Interviewer: The target is a viral PadR N-terminal domain-containing protein, annotated as a transcription regulator. The site sets a positively charged helix beside a loop crowded with negative charge, with a small greasy patch close by. What must an antibody bring to a surface like that? Here are the sequences, numbered sequentially along each chain.

Target: MRLIPQDWRELSALERDVLVGFAAHDEPTTTYQIYTEVNPEKDPNSVYKPARKLKEKGYLEQVAEGDENYEGDPVQITDKGRDLVKQAVVDPALKVK

Starting antibody, HC then LC: VH: QVQLQQSGPELVRPGASVKMSCKASGYTFTRYGMHWVKQRPGQALEWIGMIRTRDGKATLNQKFRGKATLNVDKSSNTAYMQLSSLTSEDSAVYYCARDNFTIDYWGQGTTLTVSS VL: DIQMTQSPASLSASVGETVTITCRASENIGGRLTWYQQKQGKSPQLLVYNTNLLEEGVPSRFSGSGSGTQFSLKINSLQPEDFGGYFCQHMRRSSSTFGGGTKLEVK

Predicted complex (target, then binder):
């Protein structure tokens, strides 16, 4: 048994940050919103590749809700993703310095 | 290892219907939507619609309403498209393609020939 | 209904040249623009998404740029395998439109 899950160790640093960002939301949100919270000093597109990898691994899912527009579909963390964050993070309420 | 294997060529008469398939492998089928795209010889690609594989909800291009019907079978990881009231205008190659924030993988195409 | 106007329709170039293909949207589409390569007799392959993100495995000689209504795909130092068809696409939640395509031919 490991203290840090192997699945967490296999994520990149940005993938971990993005997944934690989605875990902080109880409702679907956009990759742009997560970008502003996680990586605002970089290109807004920087979180799309991590998001696609997290979706591939079953930690995120797209949902088709809300009015039609040319922005992406809303995204939310899955139960699998939320469980991984809980296993890997000692206290989700801890502030990162 | 993502693969989208489409059904074989179809030769049909005008007025008939055809149902073609797209079998997915190498990934979790219900995590990705499926697009369908038409390409006539020497012409641009034309979007038919997309179906969400997790719940079967489809969105169609207005041009194809009444022409195309999209379905999925989650137990076999297969998407289906039926085309009805076929005319020579429907002769084309039809692609299925996986949705992943954009289209990232395409099937090999199914050739439909509508001939009297 | 959004129209995607792609130019040129055909382009001749030699190995080692740099070429640019453009795509214009009839209205502002933000950055949601995708580029595909389609070789004759083959299905399309993803090159660039969200205007400037290279798909994994795509050579770095490909690059995308643009915003709003004007978008470009640039291919530096053409290789023999780069000749073929190229298409842009804009995709919304409930609709998608492809450009008319560009045929890139060896000179």
């Amino acid at each position: 048994m490991r203290l840090i899950p192997q699945d967490w160790r296999e994520l990149s640093a940005l993938e971990r940050d993005v997944l934690v960002g989605f875990a902080a939301h109880d409702e679907p949100t956009t990759t742009y919103q997560i970008y502003t919270e996680v990586n605002p000093e970089k290109d807004p597109n920087s979180v799309y590749k991590p998001a696609r990898k997290l979706k591939e691994k079953g930690y995120l899912e797209q949902v088709a809700e809300g009015d039609e527009n040319y922005e992406g579909d809303p995204v939310q963390i899955t139960d699998k993703g939320r469980d991984l964050v809980k296993q890997a993070v000692v206290d989700p309420a801890l502030k990162v310095k | 290892q993502v693969q989208l294997q489409q059904s074989g060529p179809e030769l049909v008469r005008p007025g008939a219907s055809v149902k073609m398939s797209c079998k997915a492998s190498g990934y979790t089928f219900t995590r990705y939507g499926m697009h369908w795209v038409k390409q006539r010889p020497g012409q641009a690609l034309e979007w038919i619609g997309m179906i969400r594989t997790r719940d079967g909800k489809a969105t169609l291009n207005q041009k194809f309403r009444g022409k195309a019907t999209l379905n999925v079978d989650k137990s076999s990881n297969t998407a289906y498209m039926q085309l009805s009231s076929l005319t020579s205008e429907d002769s084309a190659v039809y692609y299925c393609a996986r949705d992943n924030f954009t289209i990232d993988y395409w099937g090999q195409g199914t050739t439909l020939t509508v001939s009297s | 209904d959004i129209q995607m106007t792609q130019s040129p329709a055909s382009l001749s170039a030699s190995v080692g040249e740099t070429v640019t293909i453009t795509c214009r949207a009839s209205e502002n589409i933000g950055g949601r623009l995708t580029w595909y390569q389609q070789k004759q007799g083959k299905s399309p392959q993803l090159l660039v998404y969200n205007t400037n993100l290279l798909e994994e495995g795509v050579p770095s000689r490909f690059s995308g740029s643009g915003s709003g209504t004007q978008f470009s795909l640039k291919i530096n130092s053409l290789q023999p395998e780069d000749f073929g068809g190229y298409f842009c696409q804009h995709m919304r939640r409930s609709s998608s439109t492809f450009g008319g395509g560009t045929k890139l031919e060896v000179k």

Designer: It needs acidic groups for the helix, basic groups for the loop and something greasy for the patch. In the starting model, HC D104 and LC E55 pair with the target's R52, LC R93 reaches the target's loop at D67, G72 and D73, and HC F101 covers the patch around the target's Y48 and A51. Nothing here was measured in a lab: the structures are computed, and each effect is called from a structure prediction model's score for the interface. Whether any version really binds is unknown.

Interviewer: Could LC I29→R, in CDR-L1, boost binding to the target?

Designer: No, predicted binding likely stays level, so the template is unchanged. I29 has no steady target contact, and neither does R29. HC F101 loses its contact with the target's Y48, but the rest of its packing remains, which may be why little changes.

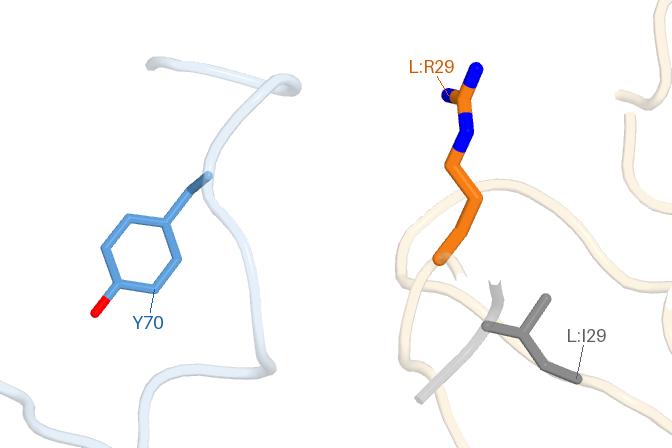
LC I29→R near the target's Y70, with the old side chain in gray, the new one in orange and the target in blue. Each close-up shows one of several predicted models, with close polar atoms joined by dashes; the description keeps to bonds found in a majority of the models.

Interviewer: What's HC F101→M, in CDR-H3, likely to do to binding?

Designer: Likely enhance it, by the prediction, and it becomes the template. F101 lies against the target's Y48, A51, R52, K55, Q62 and V75. M101 keeps all of these but V75, and its backbone gains hydrogen bonds to Y48 and Q62. Methionine is still greasy but more flexible than phenylalanine, which may let the loop settle closer.

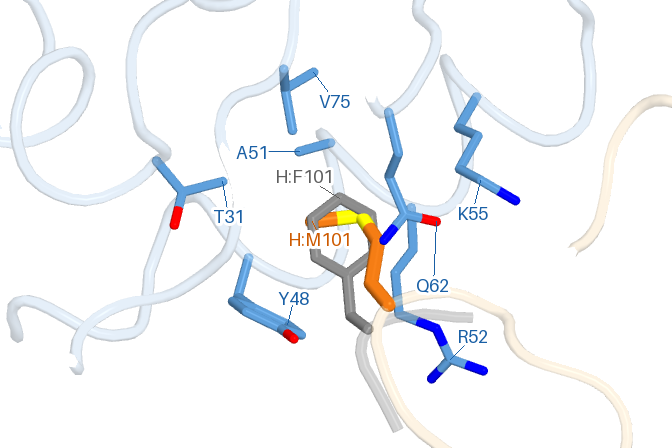
HC F101→M beside the target's T31, Y48, A51, R52, K55, Q62 and V75.

Interviewer: Does LC N52→D, in CDR-L2, help or hurt?

Designer: It hurts, and the predicted loss is large; the template stays. N52 hydrogen-bonds to the target's N45. With D52 the model can't settle on a binding arrangement, so there are no new contacts to read. Aspartate can also hydrogen-bond, so the old contact doesn't explain the size of the drop.

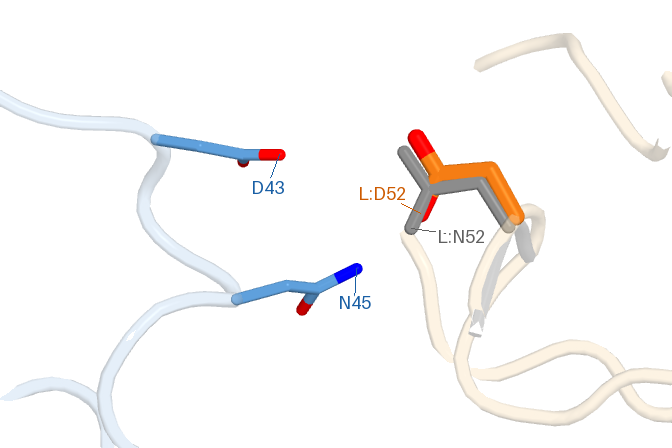
LC N52→D, laid onto the earlier design's pose, near the target's D43 and N45.

Interviewer: How would binding shift if the binder took on HC R31→L, in CDR-H1?

Designer: It would probably not shift, so the template stays. R31 makes a backbone hydrogen bond to the target's K55, and its side chain bonds to the backbone of E56 while sitting near the like-charged K80. L31 keeps only the backbone bond. Losing a hydrogen bond and a repulsion together may roughly cancel out.

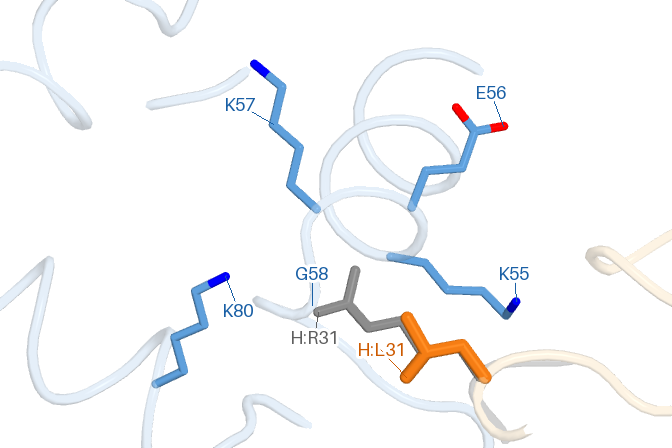
HC R31→L near the target's E56, K57, G58, K80 and K55.

Interviewer: Is binding better after LC L53→W, in CDR-L2, or not?

Designer: Not; it's predicted to be far worse, and the template stays. L53 nestles against the target's N45, Y48 and K49. W53 leaves the model without a trustworthy arrangement. Tryptophan is much larger than leucine, so it may simply not fit there.

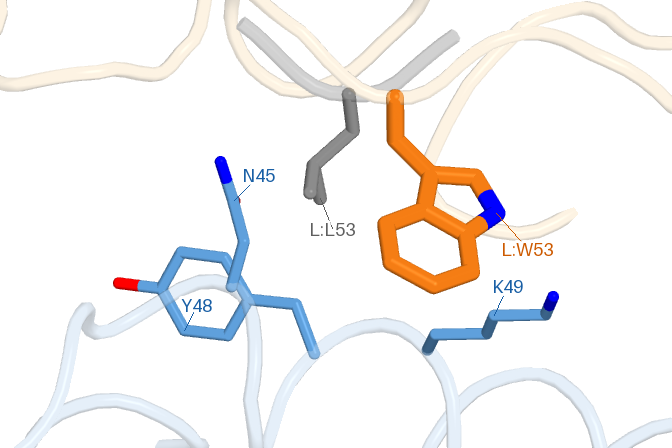
LC L53→W beside the target's N45, Y48 and K49.

Interviewer: Does the LC R32→K variant, in CDR-L1, outperform the template?

Designer: Yes, it's predicted to outperform it, and it becomes the new template. Oddly, the direct contact shrinks: R32 bonds to the backbone of the target's E71, while K32 only grazes D73. Elsewhere, HC M50 and HC R52 now rest against the target's E65, and LC R93 gains a backbone bond with G66. The benefit may come from that resettling rather than from the lysine itself.

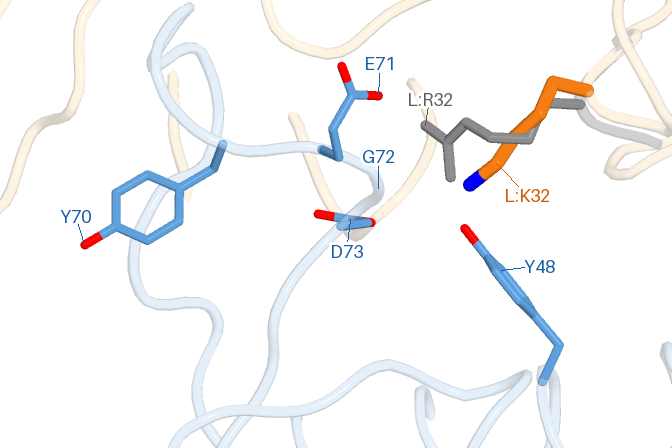
LC R32→K near the target's Y48, Y70, E71, G72 and D73.

Interviewer: Could HC T102→V, in CDR-H3, together with LC G31→R, in CDR-L1, boost binding?

Designer: No, the pair likely reduces it, by the prediction, and the template stays. T102 has only slight contact with the target's Y48 and R52; V102 sits against R52. G31 touches nothing steadily, whereas R31 forms a salt bridge with the target's D43 and lies against P44. But HC M50 and HC R52 lose E65, and LC R93 loses its bond with G66, which may outweigh the gains. The round can't say which mutation is responsible.

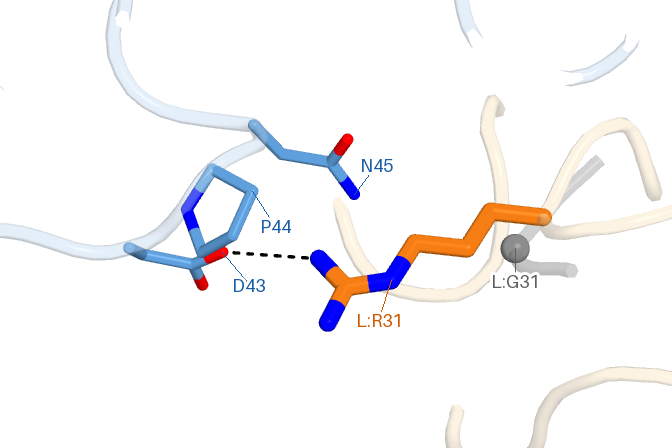
LC G31→R near the target's D43, P44 and N45.

Interviewer: What are HC D99→E and HC T102→V, both in CDR-H3, likely to do to binding?

Designer: Likely enhance it, according to the model, and both enter the template. E99 keeps the hydrogen bond that D99 makes to the target's Q62, and V102 touches Y48 and R52 as lightly as T102 does. HC M101 also gains contact with A51. Glutamate keeps the charge with a longer reach, which may help, but the two mutations aren't separated. Valine was also in the losing pair just before, so its effect may depend on its company.

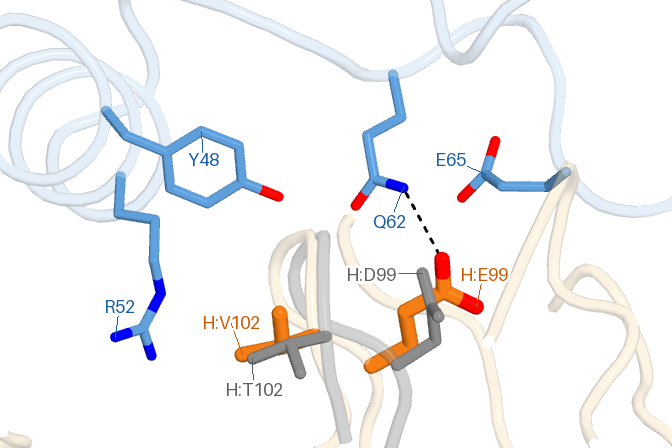
HC D99→E and HC T102→V near the target's Y48, R52, Q62 and E65.

Interviewer: Do LC Y49→F, in the framework, and LC R93→E, in CDR-L3, help or hurt as a pair?

Designer: They hurt, with a large predicted loss, and the template stays. Y49 lies against the target's Y48, K49 and R52. R93 contacts E68 and Y70, and bonds with G66, Y70 and D73. The variant has no reliable arrangement. R93→E puts a negative charge beside an acidic loop, so repulsion may contribute, though Y49→F could share the blame.

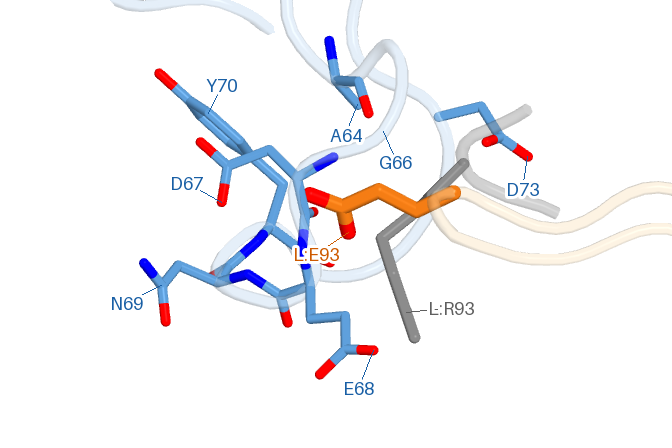
LC R93→E, laid onto the earlier design's pose, near the target's A64, G66, D67, E68, N69, Y70 and D73.

Interviewer: How would binding shift if the binder took on HC R31→W, in CDR-H1, and HC M101→K, in CDR-H3?

Designer: It would likely weaken greatly, by the prediction, so the template stays. R31 offers a backbone bond to the target's K55. M101 covers Y48, A51, R52, K55 and Q62, with backbone bonds to Y48 and Q62. The model finds no dependable placement for the variant. K101 would put a positive charge near R52 and K55, a plausible problem, but the round doesn't isolate it from W31.

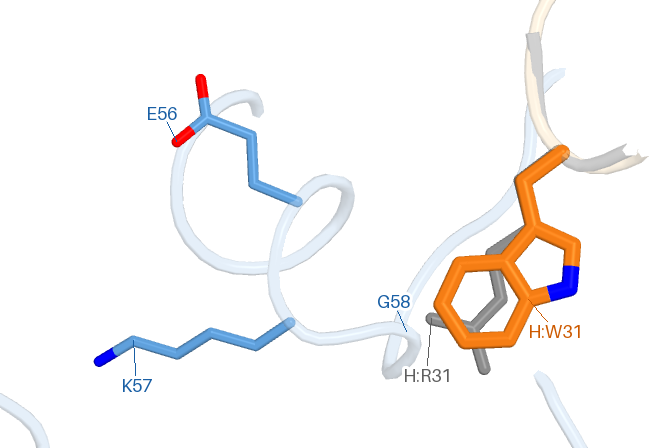
HC R31→W, laid onto the earlier design's pose, near the target's E56, K57 and G58.

Interviewer: Is binding better after HC M101→F, in CDR-H3, with LC R92→K, in CDR-L3, or not?

Designer: Not better; it's predicted to be about unchanged, and the template stays. F101 gives up the target's Y48 but reaches D73 and V75, still covering A51, R52, K55 and Q62. R92 only brushes D73, and K92 has no steady contact. Both residues at 101 are greasy, which may be why the patch accepts either here.

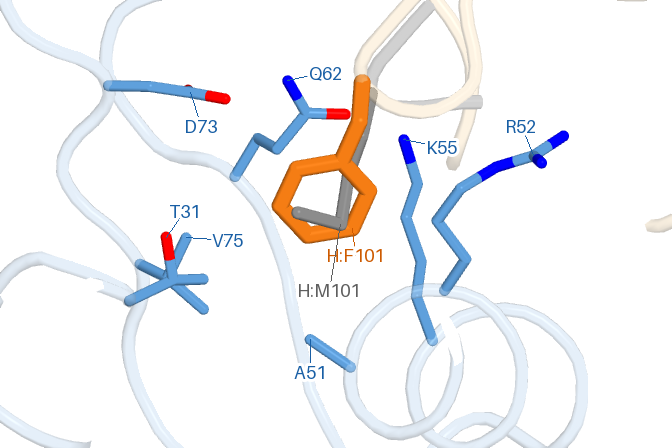
HC M101→F beside the target's T31, A51, R52, K55, Q62, D73 and V75.

Interviewer: Does a variant with HC E99→Q, in CDR-H3, and LC Y49→E, in the framework, outperform the template?

Designer: No, it's predicted to underperform by a wide margin, and the template stays. E99 hydrogen-bonds to the target's Q62, and Y49 rests on Y48, K49 and R52. Neither replacement gets a confident placement. E49 lacks the aromatic ring that covers those residues, which may matter more than its favorable charge, but E99→Q may also contribute.

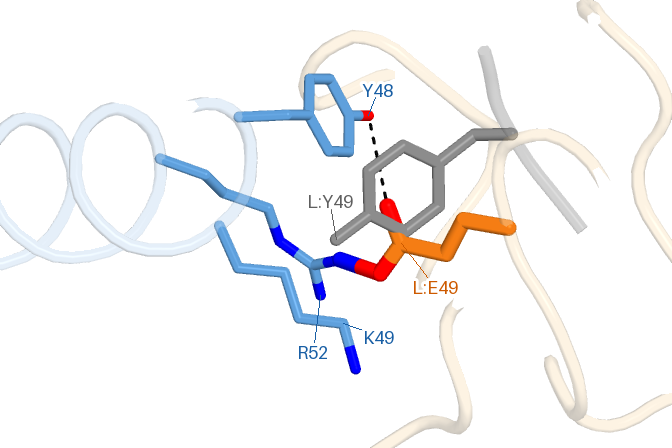
LC Y49→E near the target's Y48, K49 and R52.

Interviewer: Could HC N100→Y, in CDR-H3, boost binding?

Designer: No, it likely reduces binding, and the predicted drop is large; the template stays. N100 makes a backbone hydrogen bond to the target's R52, and its side chain bonds to E56. Y100 leaves the model unsure how the two proteins meet. Tyrosine is far bulkier than asparagine, so crowding is a reasonable suspect.

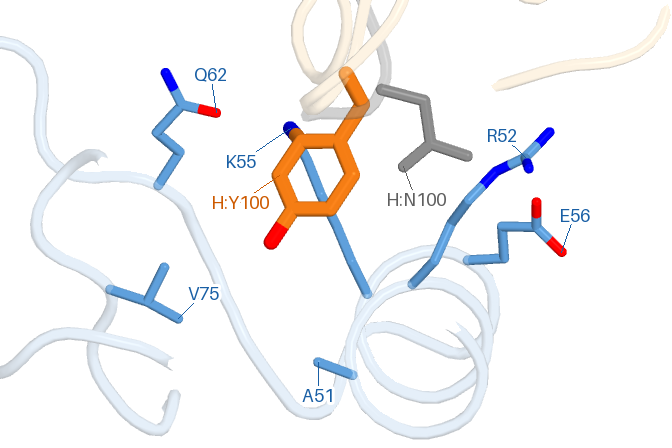
HC N100→Y near the target's A51, R52, K55, E56, Q62 and V75.

Interviewer: What are HC E99→N and HC N100→S, neighbors in CDR-H3, likely to do to binding?

Designer: Likely diminish it severely, by the prediction, so the template stays. E99 holds the target's Q62, while N100 holds R52 and E56. The variant has no settled pose. Both new side chains are shorter, so they may not reach those partners, but the round can't divide the loss between them.

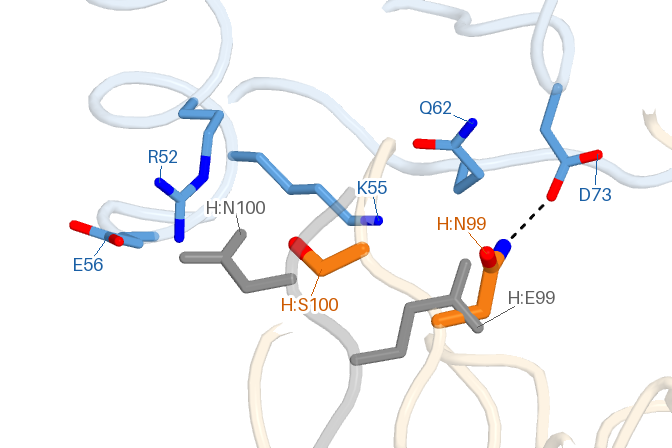
HC E99→N and HC N100→S near the target's R52, K55, E56, Q62 and D73.

Interviewer: Does HC G33→Y, in CDR-H1, help or hurt?

Designer: It hurts, with a large predicted loss, and the template stays. G33 touches nothing steadily, while Y33 gains a hydrogen bond to the backbone of the target's V63. Yet HC M50 loses contact with E65, and HC R54 loses its salt bridge there. The added bulk may disturb that corner.

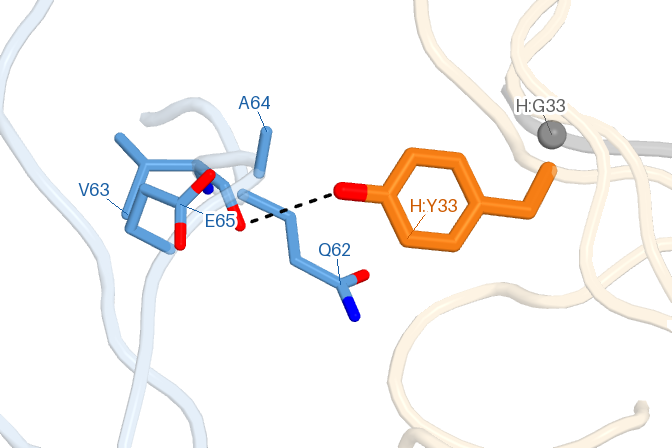
HC G33→Y near the target's Q62, V63, A64 and E65.

Interviewer: How would binding shift if the binder took on HC Y32→F, in CDR-H1, and LC N52→D, in CDR-L2?

Designer: It would probably strengthen, by the prediction, and both enter the template. Y32 has only slight contact with the target's K55 and E56; F32 lies firmly against both. D52 keeps the hydrogen bond to N45, while HC R98 gains a salt bridge with E56. Removing tyrosine's hydroxyl makes the side chain greasier, which may favor that packing. D52 alone did badly in an earlier template, and the contacts don't explain the reversal.

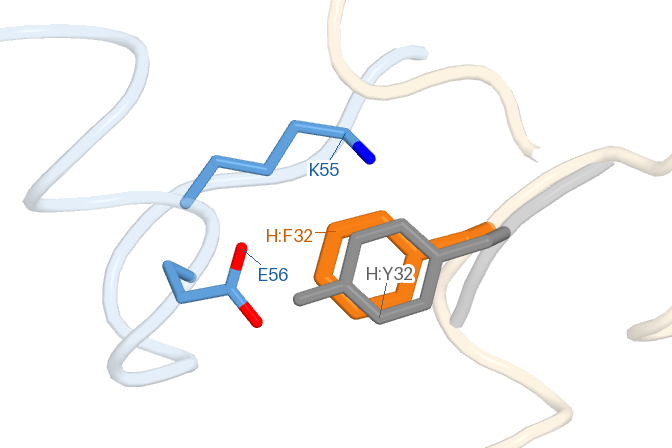
HC Y32→F beside the target's K55 and E56.

Interviewer: Is binding better after HC R98→M and HC V102→L, both in CDR-H3, or not?

Designer: Not; it's predicted to be far worse, and the template stays. R98 forms a salt bridge with the target's E56, and V102 sits against R52. The variant gets no credible arrangement. Uncharged methionine can't replace that salt bridge, a likely part of the loss, though V102→L is not ruled out.

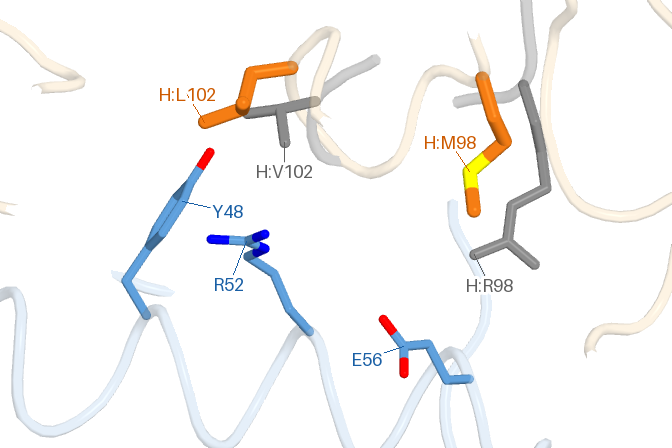
HC R98→M and HC V102→L near the target's Y48, R52 and E56.

Interviewer: Which design stands at the end?

Designer: The template from the round with HC Y32→F and LC N52→D is the best overall, and its predicted gain over the start is large. It carries HC Y32→F, D99→E, F101→M and T102→V, plus LC R32→K and N52→D.

Final antibody, HC then LC: VH: QVQLQQSGPELVRPGASVKMSCKASGYTFTRFGMHWVKQRPGQALEWIGMIRTRDGKATLNQKFRGKATLNVDKSSNTAYMQLSSLTSEDSAVYYCARENMVIDYWGQGTTLTVSS VL: DIQMTQSPASLSASVGETVTITCRASENIGGKLTWYQQKQGKSPQLLVYNTDLLEEGVPSRFSGSGSGTQFSLKINSLQPEDFGGYFCQHMRRSSSTFGGGTKLEVK

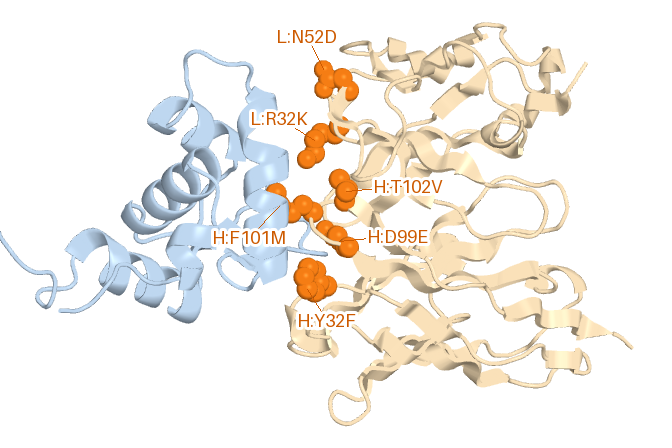
The whole final complex, with the target in pale blue, the binder in pale orange and the side chains that differ from the start as orange spheres.

Interviewer: So what does this target want from a binder?

Designer: The predictions favor a greasy, flexible residue at HC 101, over the target's Y48 and A51; methionine and phenylalanine both work, while lysine failed in a pair. Beside it, they favor an acidic residue at HC 99 for Q62 and asparagine at HC 100 for R52 and E56. Tyrosine at 100 fails on its own; the other losses at these two positions came in pairs. Arginine at HC 98 suits E56, and HC D104 and LC E55 both answer R52.

On the light chain, they favor tyrosine at 49, leucine at 53 and a basic residue at 93 facing the acidic loop, though the evidence at 49 and 93 comes only from paired mutations. Position 32 accepts arginine or lysine, with lysine ahead.

What to avoid is mainly bulk in tight places, such as tryptophan at LC 53 or tyrosine at HC 33, and probably charge that matches the target's own. Two cautions remain: aspartate at LC 52 and valine at HC 102 each appear in both winning and losing rounds, so their value seems to depend on the rest of the design.